# A nanobody against RidA, swap by swap

The target is the enamine deaminase RidA from Micrococcales.

Target sequence: MEITHLNPPSLHRSPAFSQGVLVTGAHDTLYVGGQNGVDADGVVVDGGLGPQTRRAMQNLLAVLAEAGADQTNVVSLTITLVAGADATEGYQASAEVWGRHATTVQVIQVAGFANPAFVVEVSAIAAIPVSA

Starting nanobody, numbered sequentially rather than by an antibody scheme: QVQLVESGGGLVQAGGSLRLSCAASGSTDSIIEMGWYRQAPGKQRELVAVIDNFGETIYADSVEGRSTISSDNAKNTVYLQLSSLKPEDTAVYYCNAESGIFFSAQFPKQYWGQGTQVTVSS

Predicted complex (target, then binder):
């Protein structure tokens, strides 16, 4: 498996993301479903966007770890947050847990989630090397 | 609000060196990266170098191997060291800061300095 980051010089460049990611060779594909700021009992954590983002990212990492993966395997990251949330708080919380691992990223603002207590949801696609 | 103040520009001979500084003040907690762009007369503004909060950097091909971007978080200041300067490096150099919503593929807000002139004589 080989992961190639594609950043055409004609497009905006940032250390925070890649414009594209190409995966070549044999690999498993992991689809991580939407993770919210909930504990093991499904209870929404207190404190709004910061605490919910920290827990959602931790839950994402936990799913990756079940497949023997970490954030370096993630080739697509989607972050959905409720409009009007403090973007600085969300950024700081995600940076504390995720760090800076450049991949393809979408950040989308929505009117709300099916559970109105949610203010953030994160999902990912990961590429995992196959055992020889 | 973020204010950016550049310094260190001036006239320099070809083959020489300059160190540009950019001090950020105001609501700096939301800044995810800072960098330098330049614009020569009659040309589009182009990237020179960017550094993020983790120390990761990007350099334009035109200055790679001749430039170093660094940061001093205690002073909210970013530096661009340029060496082996050429007449084609003559431009107004602008400090840039980007604030992020998240690991943003979006460019939600950019702040620009007033620019500092760098002139390289042959």
């Amino acid at each position: 498996m080989e992961i190639t980051h594609l950043n055409p010089p004609s497009l905006h460049r940032s250390p925070a993301f890649s414009q594209g990611v190409l995966v070549t060779g044999a690999h498993d594909t992991l689809y991580v479903g939407g993770q919210n700021g909930v504990d093991a009992d499904g209870v929404v954590v207190d404190g709004g966007l910061g605490p919910q983002t920290r827990r959602a990212m931790q839950n994402l990492l936990a799913v990756l770890a079940e497949a023997g993966a970490d954030q370096t395997n993630v080739v697509s990251l989607t972050i959905t947050l409720v409009a009007g949330a403090d973007a600085t708080e969300g950024y700081q919380a995600s940076a504390e847990v995720w760090g800076r691992h450049a991949t393809t990223v979408q950040v989308i603002q929505v009117a709300g989630f099916a559970n109105p207590a949610f203010v953030v949801e994160v999902s990912a696609i990961a590429a995992i090397p196959v055992s020889a | 609000q973020v204010q950016l103040v550049e310094s260190g520009g001036g006239l320099v001979q070809a083959g020489g060196s300059l160190r540009l500084s950019c001090a950020a003040s105001g609501s700096t907690d939301s800044i995810i990266e800072m960098g330098w762009y330049r614009q020569a007369p009659g040309k589009q503004r182009e990237l020179v170098a960017v550094i993020d909060n983790f120390g990761e950097t990007i350099y334009a091909d035109s200055v790679e191997g001749r430039s170093t971007i660094s940061s001093d978080n205690a002073k909210n200041t970013v530096y661009l060291q340029l060496s082996s300067l050429k007449p084609e490096d003559t431009a107004v150099y602008y400090c840039n800061a980007e604030s992020g919503i998240f690991f943003s593929a979006q460019f939600p807000k950019q702040y620009w300095g007033q620019g500092t002139q760098v002139t390289v004589s042959s």

All structures and binding effects described here are computed predictions, not measurements.

## CDR2 and CDR3 contacts, and the edge of CDR1

The mutant E56D/F103P/A105P is expected to enhance affinity and becomes the parent, the design on which further swaps are made. In CDR2, D56 keeps the contact with target P15 and adds a salt bridge to target R100. In CDR3, position 103 trades target L77, A95, W98 and V105 for A16, F17 and Y91, while P105 settles against target F17 and V105. The prolines may stiffen the loop in a useful shape, but no single swap can take the credit.

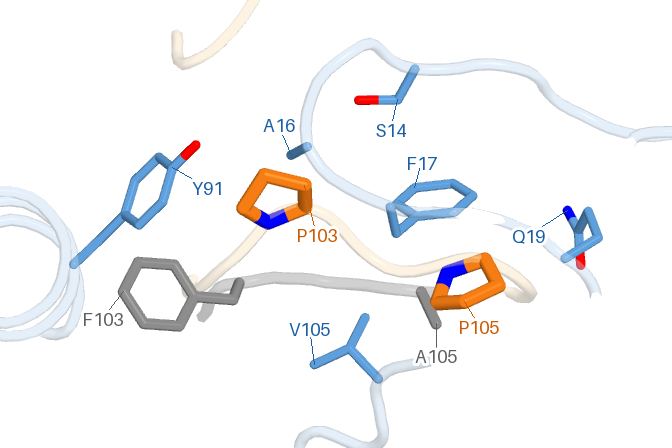
F103P/A105P near target A16, F17, Y91 and V105, with the old binder laid onto the new pose, old side chains gray, new ones orange and target residues blue. Here and below, any dashes link polar atoms that lie close in one sampled model; a bond that most other predictions lack is treated as absent in the text.

With D29G/Q106L, computed binding goes down sharply. In the parent, D29 of CDR1 only grazes target T88, and Q106 of CDR3 only grazes target Q19. The mutant cannot be placed reliably on the target, and such faint contacts do not explain why.

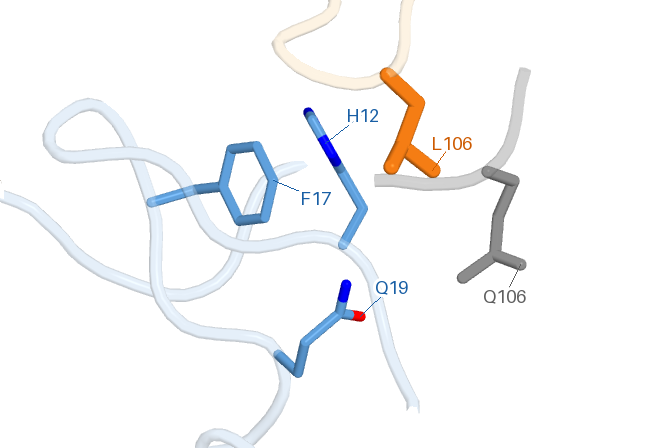
Q106L laid onto the parent's pose, near target H12, F17 and Q19.

F54D, in CDR2, is expected to reduce affinity greatly. The phenylalanine lies against target Y91, A95 and R100, and the aspartate mutant has no dependable pose. An acid could in principle pair with the arginine, but this patch seems to need a broad nonpolar surface.

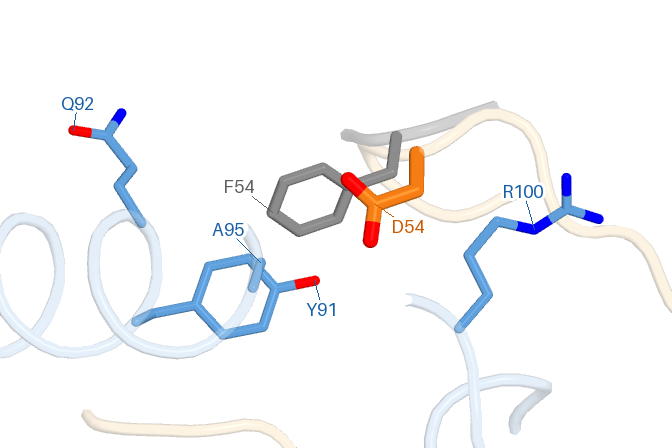
F54D with target Y91, Q92, A95 and R100.

Computed binding also falls steeply for the CDR3 pair E98M/P105I. It removes E98's hydrogen bond to target H12 and the proline resting on target F17 and V105. No convincing complex emerges, and either loss could be responsible.

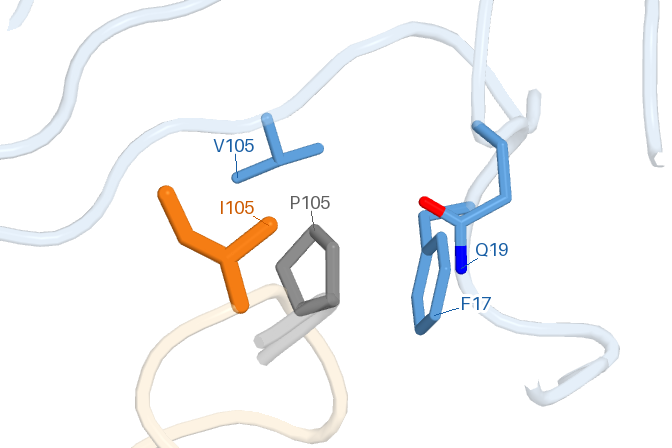
P105I with target F17, Q19 and V105.

F102L/P103F brings a large drop in computed binding and leaves the pose uncertain. In the parent, F102 of CDR3 occupies a hydrophobic pocket formed by target I79, L81, G90, Y91 and V107. Leucine may underfill it, or restoring phenylalanine at 103 may disturb the loop; this mutant cannot separate the two.

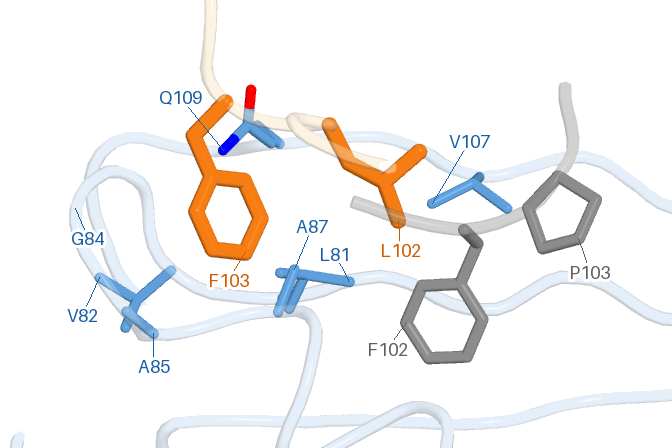
F102L/P103F laid onto the parent's pose, near target L81, A87, V107 and Q109.

E33V/S104H/Q110S is expected to reduce affinity. In CDR1, valine gives up E33's hydrogen bond to target S14 and leans on target P15. In CDR3, H104 gains packing and a hydrogen bond to the backbone of target V107, while position 110 loses a faint touch on target H12. Binder F54, D56 and P105 also shed some packing, so the losses appear to outweigh the new bond.

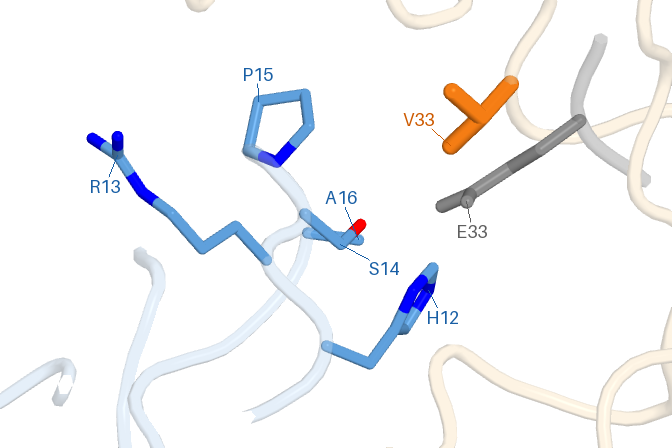
E33V beside the target loop from H12 to A16.

## The hydrophobic pocket and the target's R13–P15 loop

With F102W, computed binding goes up, and this mutant becomes the parent. Tryptophan keeps the phenylalanine's pocket contacts and also reaches target S94, suggesting that the larger ring fills the space better. Binder S104 now meets target V107, although I32 slips off target Y91 and P103 off target F17.

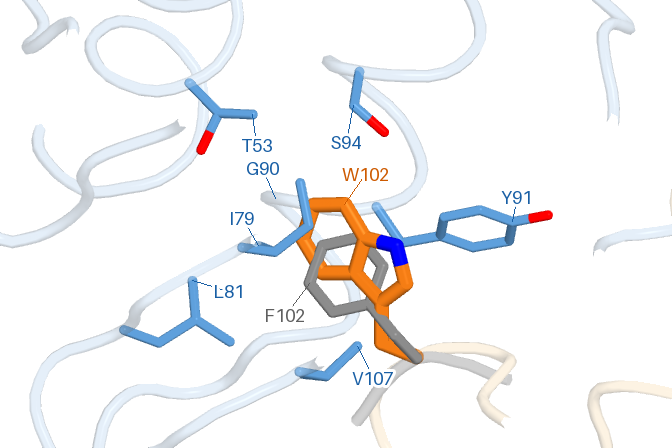
F102W among target I79, L81, G90, Y91, S94 and V107.

I58L leaves computed binding about level and is not kept. At this CDR2 position both isomers lie along target R13, S14 and P15, so moving the branch seems to matter little.

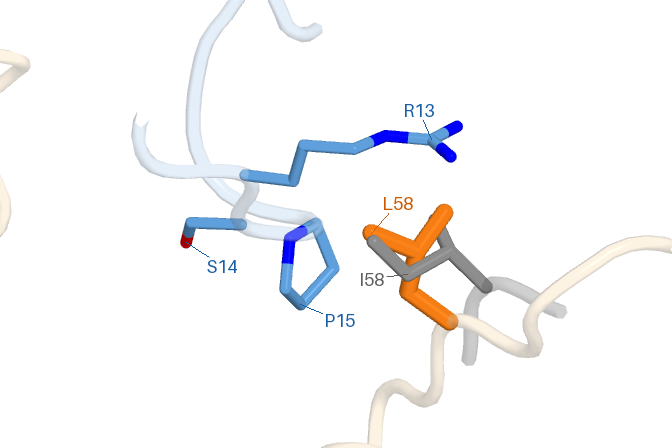
I58L with target R13, S14 and P15.

The CDR1 swap I32L is expected to enhance affinity and is carried forward. Isoleucine has no lasting target contact in the parent, leucine merely brushes target Y91, and binder E98 loses its packing on target H12. These contacts do not account for the gain.

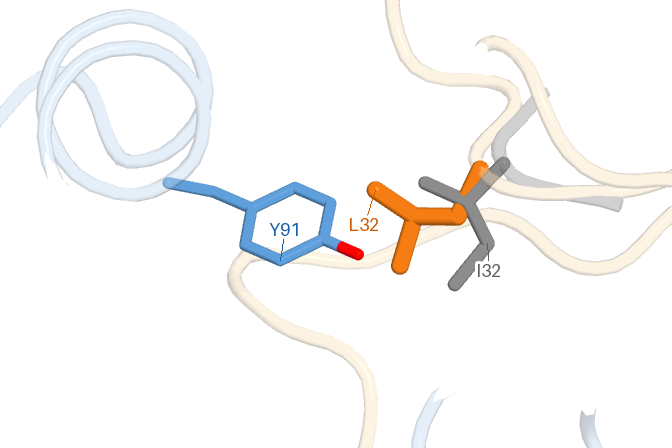
I32L with target Y91.

For I58M, computed binding goes down. Methionine still covers target R13, S14 and P15, and binder L32 gains packing on target Y91. However, framework L47 leaves target R13, and binder D52 loses its salt bridge to target R100. An unbranched, flexible chain may support these neighbours less well than isoleucine or leucine.

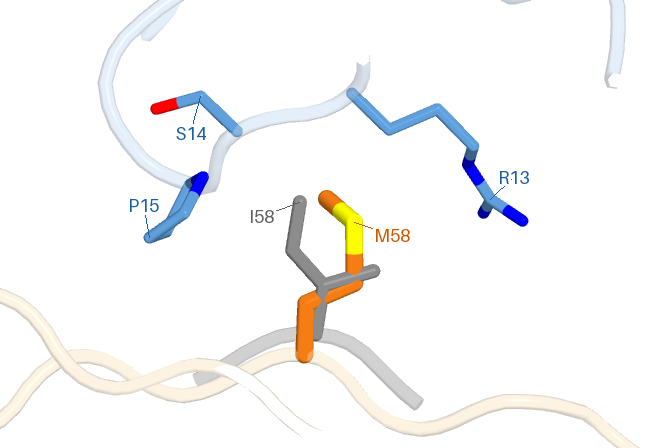
I58M with target R13, S14 and P15.

## CDR3 against target A16 and F17

D56E/Y59F/P105T is expected to reduce affinity. In CDR2, E56 retains the salt bridge to target R100, and position 59 loses a marginal contact with target R13. T105 stays on target F17, reaches target Q19, and replaces packing on target V105 with hydrogen bonds to its backbone. Those bonds may not repay the loss of proline's rigidity, though the other swaps could contribute.

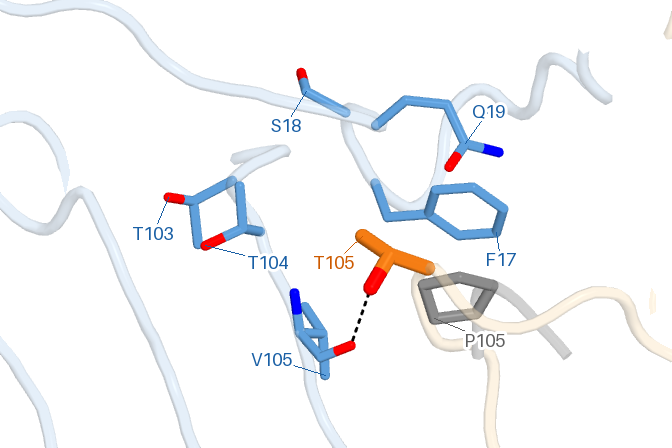
P105T with target F17, Q19 and V105.

Computed binding goes down with E33S/I58V/P105V as well. The shorter side chains at 33 and 58 both lose target S14, and binder D52's salt bridge to target R100 breaks. The new valine at 105 contacts target F17 and Q19 and forms a backbone hydrogen bond with target V105, apparently without making up the difference.

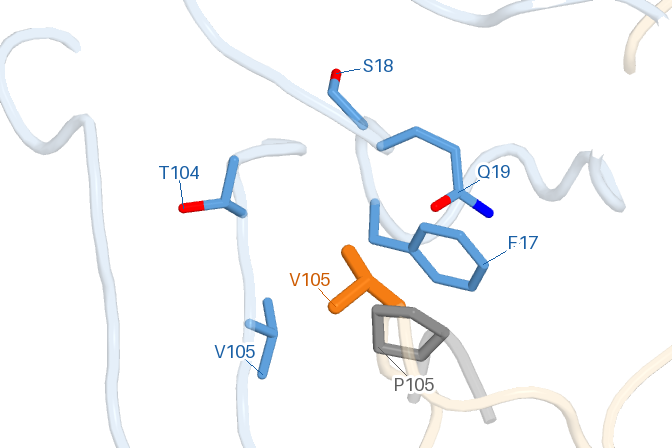
P105V with target F17, Q19 and V105.

P105K alone is expected to reduce affinity. Lysine touches target F17 and Q19 but gives up target V105. This single swap supports a preference for proline, plausibly because its ring restrains the backbone, which isoleucine, threonine and valine cannot do in the same way either.

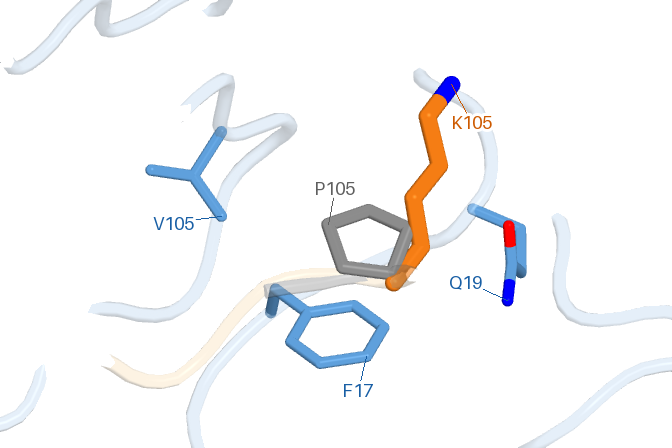
P105K with target F17, Q19 and V105.

P103I sends computed binding far down. Proline sits against target A16 and Y91, whereas isoleucine scarcely reaches target A87. Binder I101 shifts from target A87 to A16, and P105 loses target V105, which suggests that CDR3 rearranges without this proline.

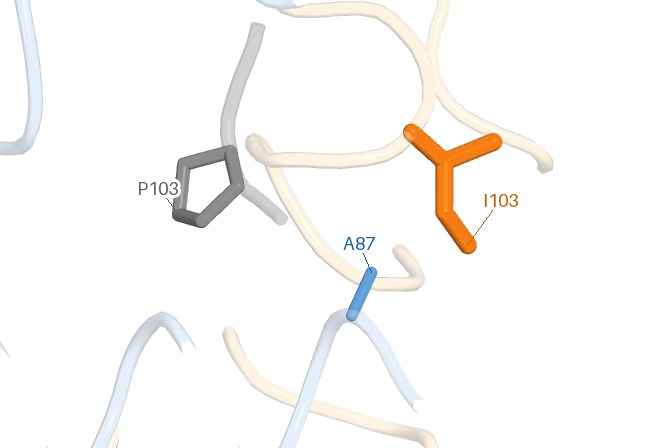
P103I near target A87, with the old binder laid onto the new pose.

P103R/F107Y is likewise expected to reduce affinity greatly. Arginine also just skims target A87, and binder I101 makes the same shift. Y107 loses the phenylalanine's contact with target H12, and binder D52 loses its salt bridge. The second swap clouds the comparison, but similar changes from such different side chains point to the missing proline.

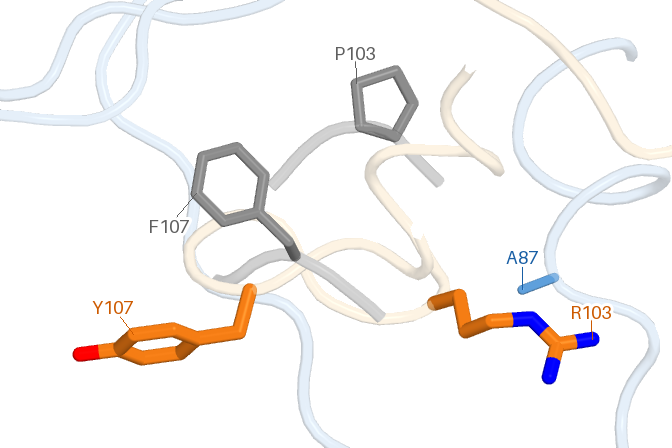
P103R/F107Y near target A87, with the old binder laid onto the new pose.

## The interface rim and target H12

With S30G/Q110H, computed binding goes up, and both swaps join the parent. Neither position, in CDR1 and CDR3 respectively, holds a steady target contact before or after. Elsewhere, binder E33 gains a hydrogen bond to target H12, E98 switches from hydrogen bonding to packing on that histidine, and F107 meets target F17. The benefit is probably indirect and cannot be assigned to either swap.

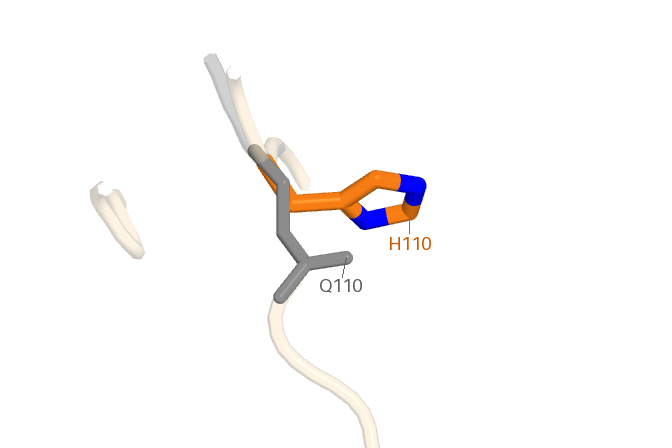
Q110H, with no target residue close enough to be drawn.

I101P makes little difference to computed binding, so the parent stays. This CDR3 position exchanges target A87 and Q109 for L81, while binder W102 gains target T53 and F54 loses target Q92. The trades seem to cancel.

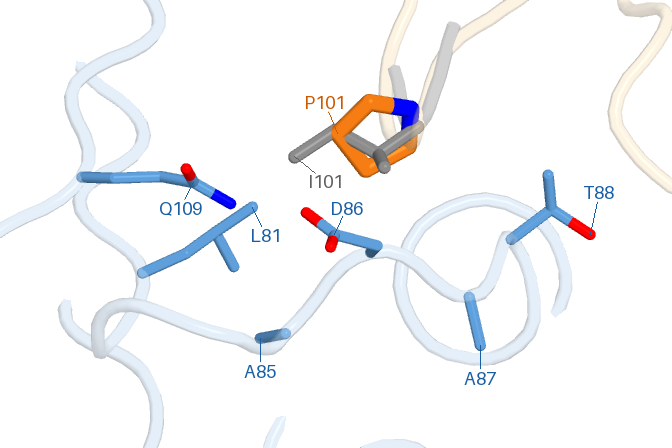
I101P with target L81, A87 and Q109.

E33Q is expected to reduce affinity. Glutamine keeps the hydrogen bond to target S14 but bonds to the backbone of target R13 instead of to H12, which pairs with binder E98 again. Binder F54 also loses target Q92. Since glutamine and glutamate are similar in size, the carboxylate itself probably suits this polar loop.

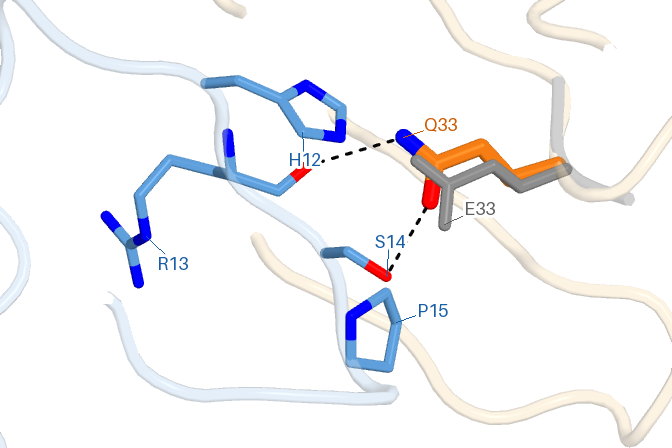
E33Q with target H12, R13, S14 and P15.

## The whole interface

The best design carries S30G/I32L/E56D/F102W/P103 in place of F103/A105P/Q110H. Its computed binding is far above that of the starting nanobody, and its interface is predicted with confidence.

Final sequence: QVQLVESGGGLVQAGGSLRLSCAASGSTDGILEMGWYRQAPGKQRELVAVIDNFGDTIYADSVEGRSTISSDNAKNTVYLQLSSLKPEDTAVYYCNAESGIWPSPQFPKHYWGQGTQVTVSS

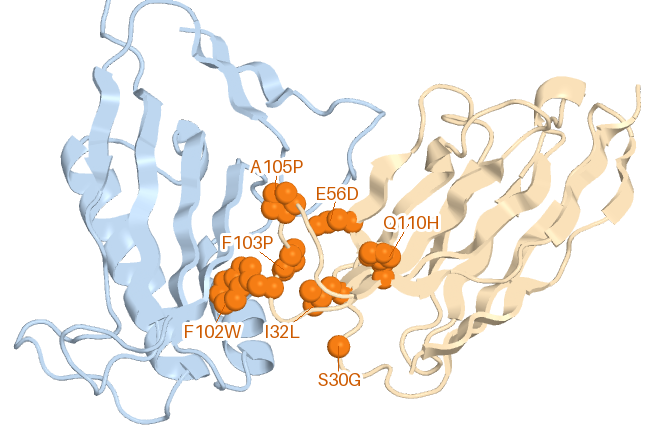
The final complex, with the target pale blue, the binder pale orange and side chains that differ from the start as orange spheres.

The predictions favor aromatic anchors on the binder: tryptophan at 102 in the pocket around target I79, L81, Y91 and V107, and phenylalanine at 54 against target Y91, Q92, A95 and R100. They favor prolines at 103 and 105, which appear to shape CDR3 against target A16, F17 and V105. Acids suit the polar sites, with binder D52 and D56 pairing with target R100, and E33 hydrogen bonding to target H12 and S14. Isoleucine or leucine at 58 covers the target's R13–P15 stretch. Binder L32 and the G30/H110 pair are also favored, for less evident reasons.

The predictions argue against an acid at 54, methionine at 58, a neutral side chain at 33 and replacing either proline, even where a substitute at 105 offers new hydrogen bonds.